Mutational analysis of a nanobody designed against an EthD family reductase

The target is a bacterial EthD family reductase, and the sequence shown may be a single domain of it. Its site combines a largely hydrophobic strand surface, the loop leading into one of the strands, and a neighbouring helical region. The binder is a nanobody of 124 residues.

Target sequence: MMKVVFLVKRRGDLTVEEYRQYSTDVHAPMVTGLPGLRRYVVNYSLALDESQAPAYDGLVELWFESAEAFQSAMASDAGQAAVADQANFLDTGQTVMLVVDEVSLLG

Starting nanobody sequence: EVQLVESGGGLVQPGGSLRLSCAASGRTLSNSDVGWYRQAPGKGRELVAGINGLFGLTGYADSVKGRFTISRDNAKNTLYLQMNSLRPEDTAVYYCAFYLINRLNFFGVDPDYWGQGTLVTVSS

Structure prediction before any mutation:
Amino acid sequence: MMKVVFLVKRRGDLTVEEYRQYSTDVHAPMVTGLPGLRRYVVNYSLALDESQAPAYDGLVELWFESAEAFQSAMASDAGQAAVADQANFLDTGQTVMLVVDEVSLLG
Amino acid sequence: EVQLVESGGGLVQPGGSLRLSCAASGRTLSNSDVGWYRQAPGKGRELVAGINGLFGLTGYADSVKGRFTISRDNAKNTLYLQMNSLRPEDTAVYYCAFYLINRLNFFGVDPDYWGQGTLVTVSS
């Protein structure tokens, strides 16, 4: 199992609401169709203090069966379309990616 | 700490070829965003080629597309730049660059580590 995490920053010309709507309604259906994807979770940032906007707009989690499955998905037509679509709503230079080793300590 | 050591620069005639190498230590190059920059006299550093660490995709500046090829050898922890059909405007100090954090698009983002550079001079 390979897990990839994106710490996302929205495109500067979008409001938070526009980002959330595009991410959920337009982008997510492209991602759910990726081969080898086992789980897909989008987390939208909350402002716990209204005087300070969150540094990032969300955290996206993807679980693939393996590193090979991830690479194959990214090379597929569906993967290429999903990657190309990121520029329509994300600041691709400020959006960070991590490959992670998930350890469940409670639950 | 990451150390990057470039080699392979030199004097070459227009139309010639050179292969640059960048030996890395301290961290592996595999799965990291890495690239080659160049700095011509009196100009800023520009990214000419890169490998996205997570996707493995290569990218090139328009001025070098079709002439330069970036590659890496993970077993040797070494990044390469094959430069073909060299032109006088390719004259520059070439720098290897390494990013600690992977991004969707690292073009335009300053790297975390640089090498000392290797001079390429294209002149008849």
């Amino acid at each position: 199992m390979m897990k990839v995490v994106f710490l996302v920053k929205r495109r500067g010309d979008l409001t938070v609401e526009e980002y959330r709507q595009y991410s959920t309604d337009v982008h997510a259906p492209m991602v759910t169709g990726l081969p080898g994807l086992r789980r897909y979770v989008v987390n939208y940032s909350l402002a716990l203090d209204e005087s300070q906007a969150p540094a990032y707009d969300g955290l996206v989690e993807l679980w693939f069966e393996s590193a090979e499955a991830f690479q194959s998905a990214m090379a597929s037509d569906a993967g290429q379309a999903a990657v190309a679509d990121q520029a329509n709503f994300l600041d691709t230079g400020q959006t960070v990616m991590l490959v992670v080793d998930e350890v469940s300590l409670l639950g | 700490e990451v150390q990057l050591v470039e080699s392979g620069g030199g004097l070459v005639q227009p139309g010639g070829s050179l292969r640059l190498s960048c030996a890395a230590s301290g961290r592996t190059l595999s799965n990291s965003d890495v690239g080659w920059y160049r700095q011509a006299p009196g100009k800023g550093r520009e990214l000419v080629a890169g490998i996205n660490g997570l996707f493995g995709l290569t990218g090139y500046a328009d001025s070098v597309k079709g002439r330069f090829t970036i590659s890496r050898d993970n077993a040797k922890n070494t990044l390469y730049l094959q430069m073909n059909s060299l032109r006088p405007e390719d004259t520059a100090v070439y720098y290897c660059a390494f990013y600690l954090i992977n991004r969707l698009n690292f073009f335009g983002v300053d790297p975390d580590y640089w090498g000392q550079g290797t001079l390429v001079t294209v002149s008849s």

Residues are numbered sequentially along each chain, not by an antibody convention. All structures are computed, and every outcome reflects a predicted interface score rather than a measured affinity.

In the starting design, two binder loops meet the target. From CDR2, L54 lies against target F70, M97 and V99, and F55 against target F70, M74 and M97. CDR3 runs along the target's loop and strand, where binder N102, L104 and N105 form main-chain hydrogen bonds with target M97, T95 and T92, respectively. The L104 side chain sits among target F6, Q86, T92, T95 and M97. Binder R103 hydrogen bonds to the backbone of target G93, while binder I101 and V109 touch target V96 and G93, respectively. Each trial mutates the best design so far, called the parent sequence, and is compared with it.

Trial 1 makes F55Y in CDR2 and scores far above the parent sequence. The ring keeps its contacts with target F70, M74 and M97, reaches V83, and gains a hydrogen bond to Q86. Binder L104 also picks up target L90. Tyrosine probably suits this position because it preserves the aromatic packing while offering a hydroxyl to a polar residue beside the hydrophobic patch. F55Y is carried forward.

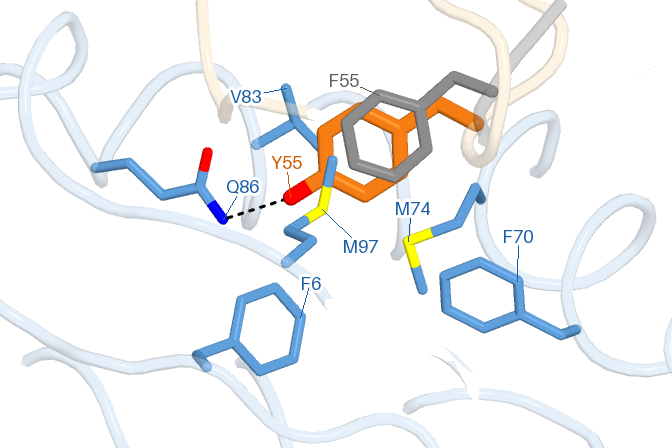
F55Y is shown with the old side chain in gray, the new one in orange, and target F6, F70, M74, V83, Q86 and M97 in blue. Dashes in these pictures mark polar contacts in a single prediction; the text counts only contacts that most of the models share.

In trial 2, the adjacent mutation L54R scores far below the parent sequence. The leucine rests on target M97 and V99, with its backbone hydrogen bonded to Q71, whereas the arginine variant cannot be placed reliably on the target. A long, charged side chain is probably a poor match for this nonpolar surface, and L54 stays.

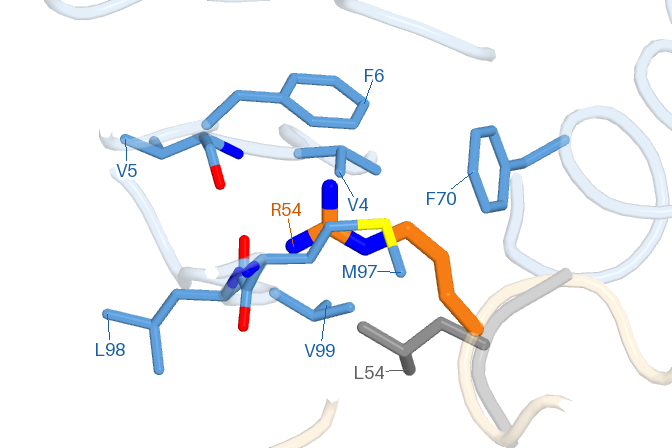
L54R is laid onto the earlier design's pose, near target F6, F70, M97, L98 and V99.

Trial 3 introduces G53W, also in CDR2, and scores far below the parent sequence. Glycine only grazes target Q71, while tryptophan reaches M97 and V99. Its binder neighbours change in turn: L54 exchanges target V99 for F70, Y55 loses M97, and L104 loses L90. The large ring appears to compete for surface that the loop already covers, so its new contacts come at the expense of existing ones. Glycine is retained.

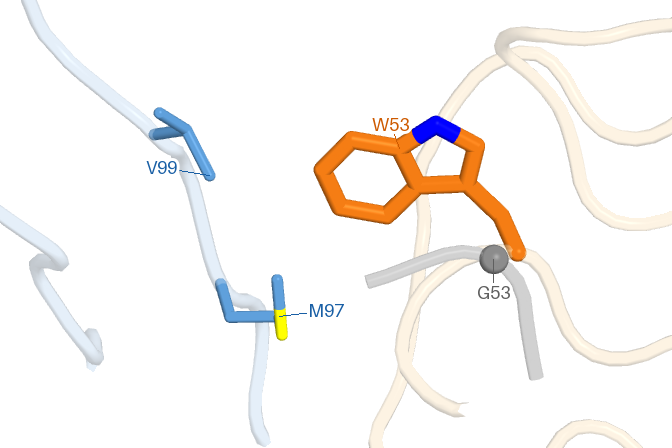
G53W is shown with target M97 and V99.

Trial 4 moves to CDR3 with N102S, which scores below the parent sequence and is dropped. Serine, like asparagine, touches target M97 and shares a main-chain hydrogen bond with it. The only contact lost is between binder L104 and target L90. The mutation may subtly alter the loop's shape, but the contacts at position 102 do not explain the decline.

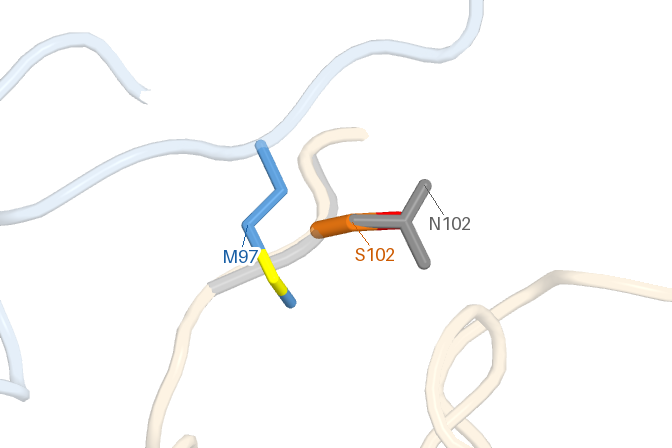
N102S is shown beside target M97.

At the same position, N102K scores far below the parent sequence in trial 5. Asparagine pairs with the backbone of target M97, but the lysine variant has no dependable modelled arrangement. Together with the serine result, this suggests that the side chain matters even where the hydrogen bond uses the main chain, perhaps by supporting the local conformation. N102 is kept.

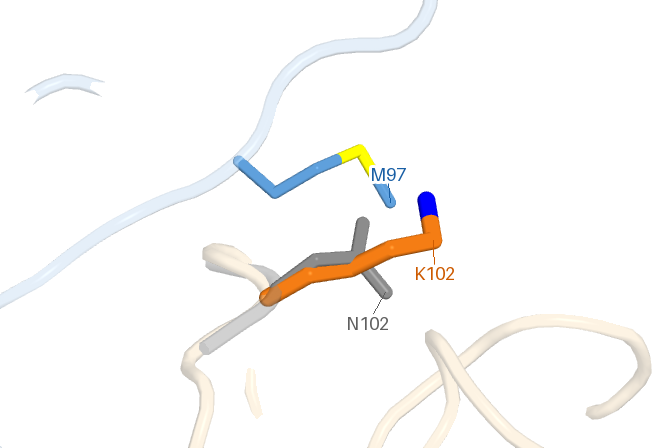
N102K is shown beside target M97.

Trial 6 tests L104Y in CDR3, and the variant scores far below the parent sequence. Leucine fits among target F6, Q86, L90, T92, T95 and M97, with its backbone bonded to that of T95. With tyrosine, the position of the binder becomes uncertain. The space is plausibly too confined for a longer, rigid ring, and the mutation is discarded.

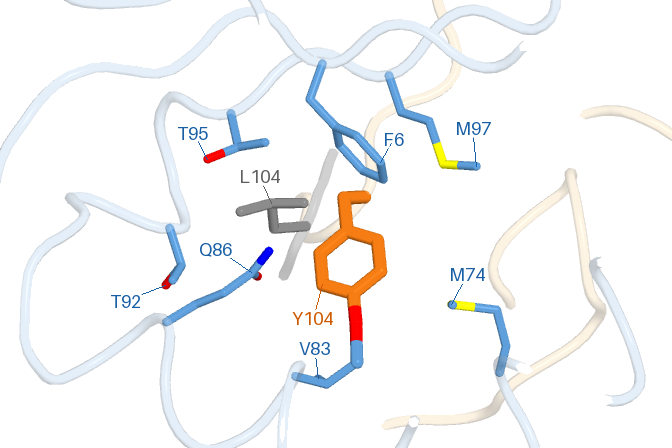
L104Y is shown among target F6, M74, V83, Q86, T92, T95 and M97.

Back in CDR2, Y55V scores far below the parent sequence in trial 7. Tyrosine spans target F70, M74, V83 and M97 and hydrogen bonds to Q86, while the valine variant yields no trustworthy model of the complex. A short, branched side chain presumably cannot cover that distance, and it has no hydroxyl to offer. Hydrophobic character alone seems insufficient here, and Y55 remains.

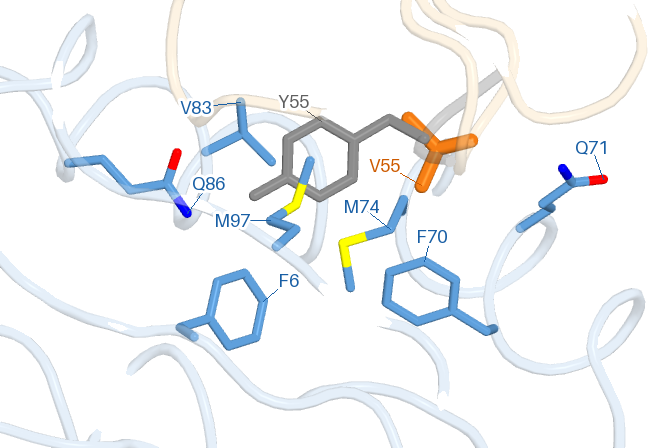
Y55V is laid onto the earlier design's pose, with target F6, F70, Q71, M74, V83, Q86 and M97.

Trial 8 makes F106A in CDR3 and scores above the parent sequence. Neither phenylalanine nor alanine has a persistent contact with the target, so the contacts do not account for the gain. One possibility is that removing the ring helps the loop settle into the shape its neighbours need. F106A is carried forward alongside F55Y.

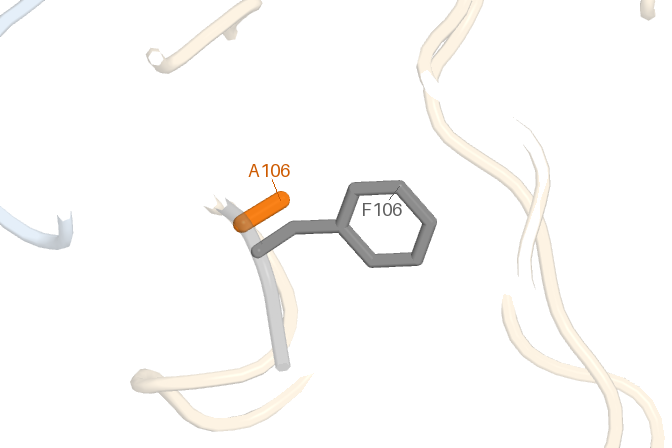
F106A is shown with no target residue close enough to be drawn.

In trial 9, L104A scores above the parent sequence. Alanine gives up the leucine's contacts with target F6, Q86, L90 and M97, along with a main-chain hydrogen bond to T92 present in this parent. It still touches T92 and T95 and keeps the backbone pairing with T95. Meanwhile, binder Y55 gains target F6, and binder L57 gains target A75. The smaller residue may let CDR2 sit more closely against the site, a reading that also fits the poor result with tyrosine at 104. A side chain with extensive contacts can thus be dispensable. L104A joins the parent sequence.

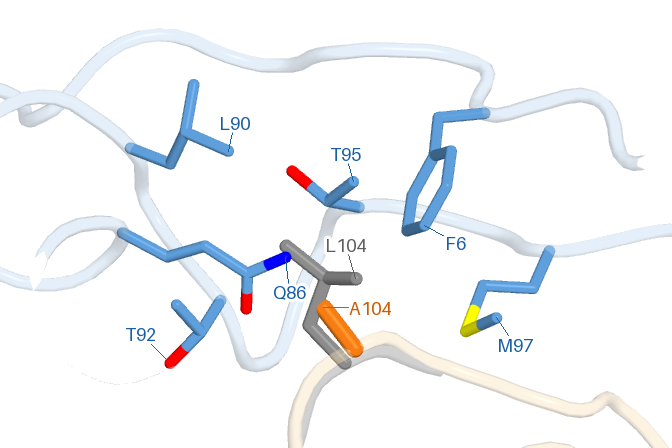
L104A is shown with target F6, Q86, L90, T92, T95 and M97.

Trial 10 changes the preceding CDR3 residue with R103Y and scores below the parent sequence. Arginine lies against target G93 and hydrogen bonds to its backbone. Tyrosine touches G93, Q94 and V96, and binder A104 gains a main-chain bond with target T92, but the hydrogen bond to G93 disappears. The broader packing apparently does not make up for that polar interaction, so R103 stays.

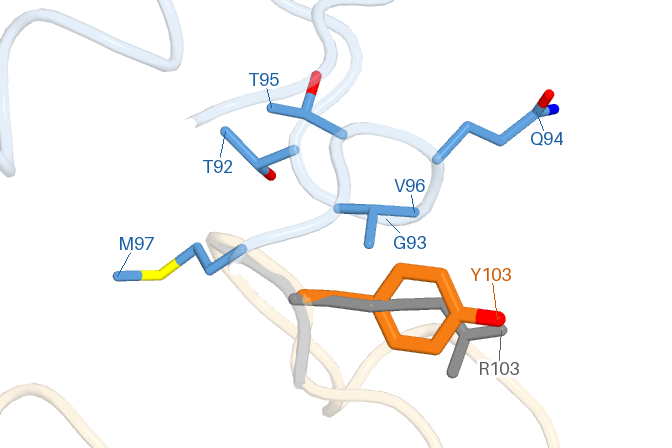
R103Y is shown along target T92, G93, Q94, T95, V96 and M97.

With I101V in CDR3, trial 11 scores about level with the parent sequence. Both side chains rest against target V96. They are similarly branched and nonpolar, and the extra carbon of isoleucine seems to contribute little. The parent sequence keeps I101.

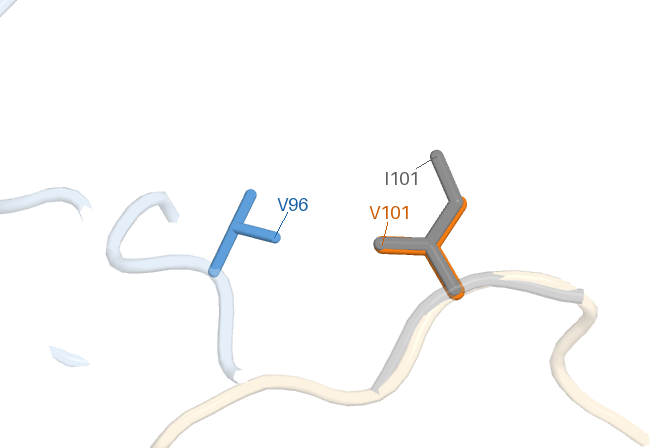
I101V is shown against target V96.

Trial 12 returns to CDR2 with G53S, which scores about the same as the parent sequence. Where glycine makes only a glancing contact with target Q71, serine forms a hydrogen bond to it through its own backbone, with no evident benefit. Set beside the tryptophan result, this suggests that position 53 has room for a small side chain but not a bulky one. The mutation is not adopted.

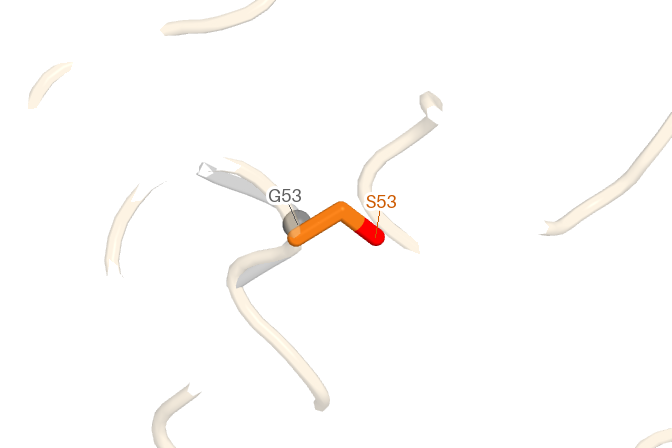
G53S is shown with no target residue near enough to be drawn.

In trial 13, R103F scores far below the parent sequence and is set aside. The variant cannot be positioned with confidence, so its contacts are unknown. Phenylalanine has no side-chain donor to replace the arginine's hydrogen bond to target G93. It also lacks the hydroxyl of tyrosine, whose polarity may explain the milder loss with that residue.

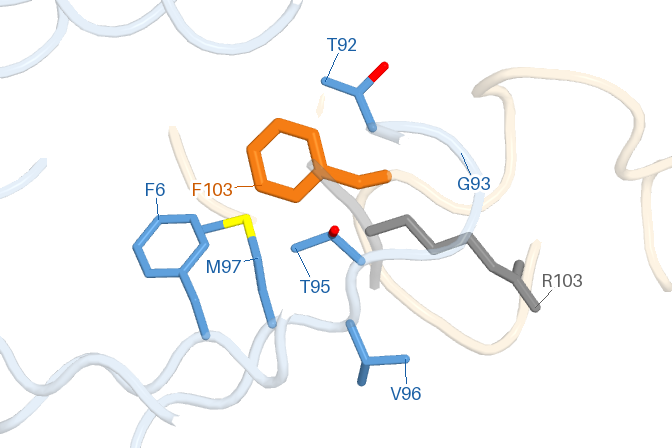
R103F is laid onto the earlier design's pose, near target F6, T92, G93, T95, V96 and M97.

R103L, the mutation in trial 14, scores far below the parent sequence as well. Leucine is equally unable to reproduce the bond to target G93, and no reliable complex emerges. Since aliphatic and aromatic replacements both fall short, the likely cause is the loss of arginine's polar, charged end rather than ring shape alone. R103 is again retained.

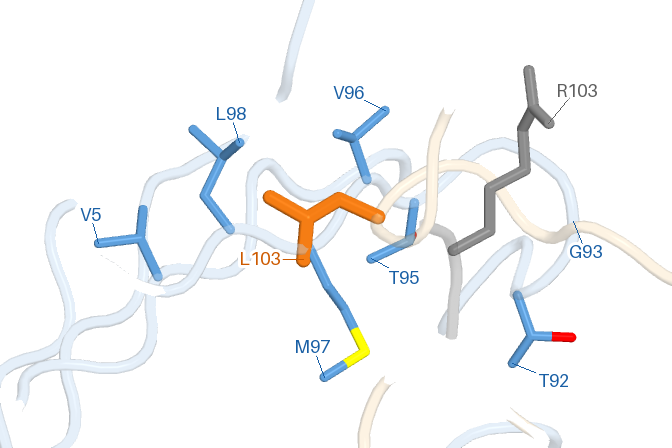
R103L is laid onto the earlier design's pose, near target V5, T92, G93, T95, V96, M97 and L98.

Trial 15 introduces N105F in CDR3 and scores far below the parent sequence. Asparagine sits against target T92, and their main chains are hydrogen bonded. With phenylalanine, the binder's placement is unresolved. A large hydrophobic ring may crowd the target loop or disfavor the backbone shape needed for pairing, although a single substitution cannot distinguish these explanations. N105 stays.

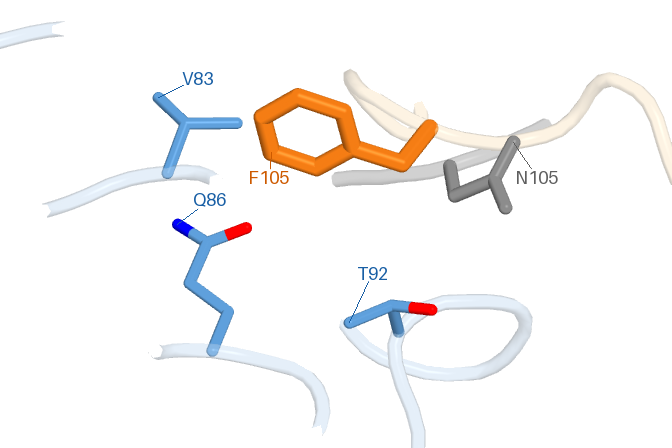
N105F is laid onto the earlier design's pose, with target V83, Q86 and T92.

In trial 16, the CDR2 mutation L57Y scores roughly on a par with the parent sequence. Leucine touches target A75, whereas tyrosine lies against M74, Q80 and V83 and hydrogen bonds to the M74 backbone. Binder A104 also gains a main-chain bond with target T92. However, binder L54 loses its bond to target Q71, and binder R103 loses its packing against G93. These gains and losses may cancel, and L57 is kept.

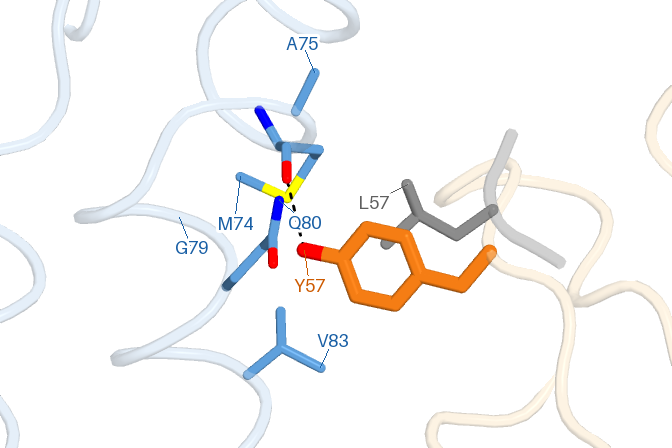
L57Y is shown with target M74, A75, G79, Q80 and V83.

The best design overall is the one produced in trial 9, carrying F55Y, L104A and F106A. It scores far above the starting design, and its interface is predicted with confidence.

Final nanobody sequence: EVQLVESGGGLVQPGGSLRLSCAASGRTLSNSDVGWYRQAPGKGRELVAGINGLYGLTGYADSVKGRFTISRDNAKNTLYLQMNSLRPEDTAVYYCAFYLINRANAFGVDPDYWGQGTLVTVSS

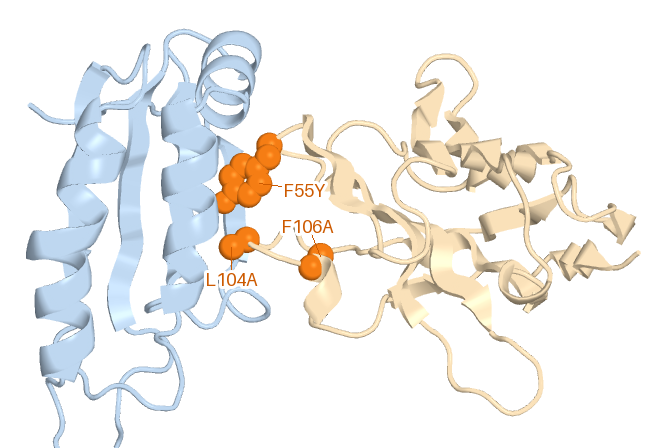
The whole final complex is shown with the target in pale blue, the binder in pale orange, and the side chains that differ from the start as orange spheres.

Against this target, the predictions favor a binder that covers the hydrophobic patch with CDR2 and pairs with the exposed backbone through CDR3. In CDR2, they favor tyrosine at 55, whose ring contacts target F6, F70, M74, V83 and M97 and which hydrogen bonds to Q86. Beside it, a nonpolar leucine at 54 covers target M97, L98 and V99, and position 53 does best with a small residue such as glycine or serine. Position 57 accepts leucine or tyrosine.

In CDR3, binder positions 102, 104 and 105 carry the main-chain hydrogen bonds to target M97, T95 and T92. Among the residues tried, the predictions favor asparagine at 102 and 105, alanine at 104 and 106, and arginine at 103 for its bond to the target G93 backbone. Either isoleucine or valine at 101 serves against target V96. The changes expected to weaken binding are long, positively charged side chains at 54 or 102, serine at 102, large aromatic rings at 53, 104 or 105, valine in place of the ring at 55, and hydrophobic or aromatic replacements for R103.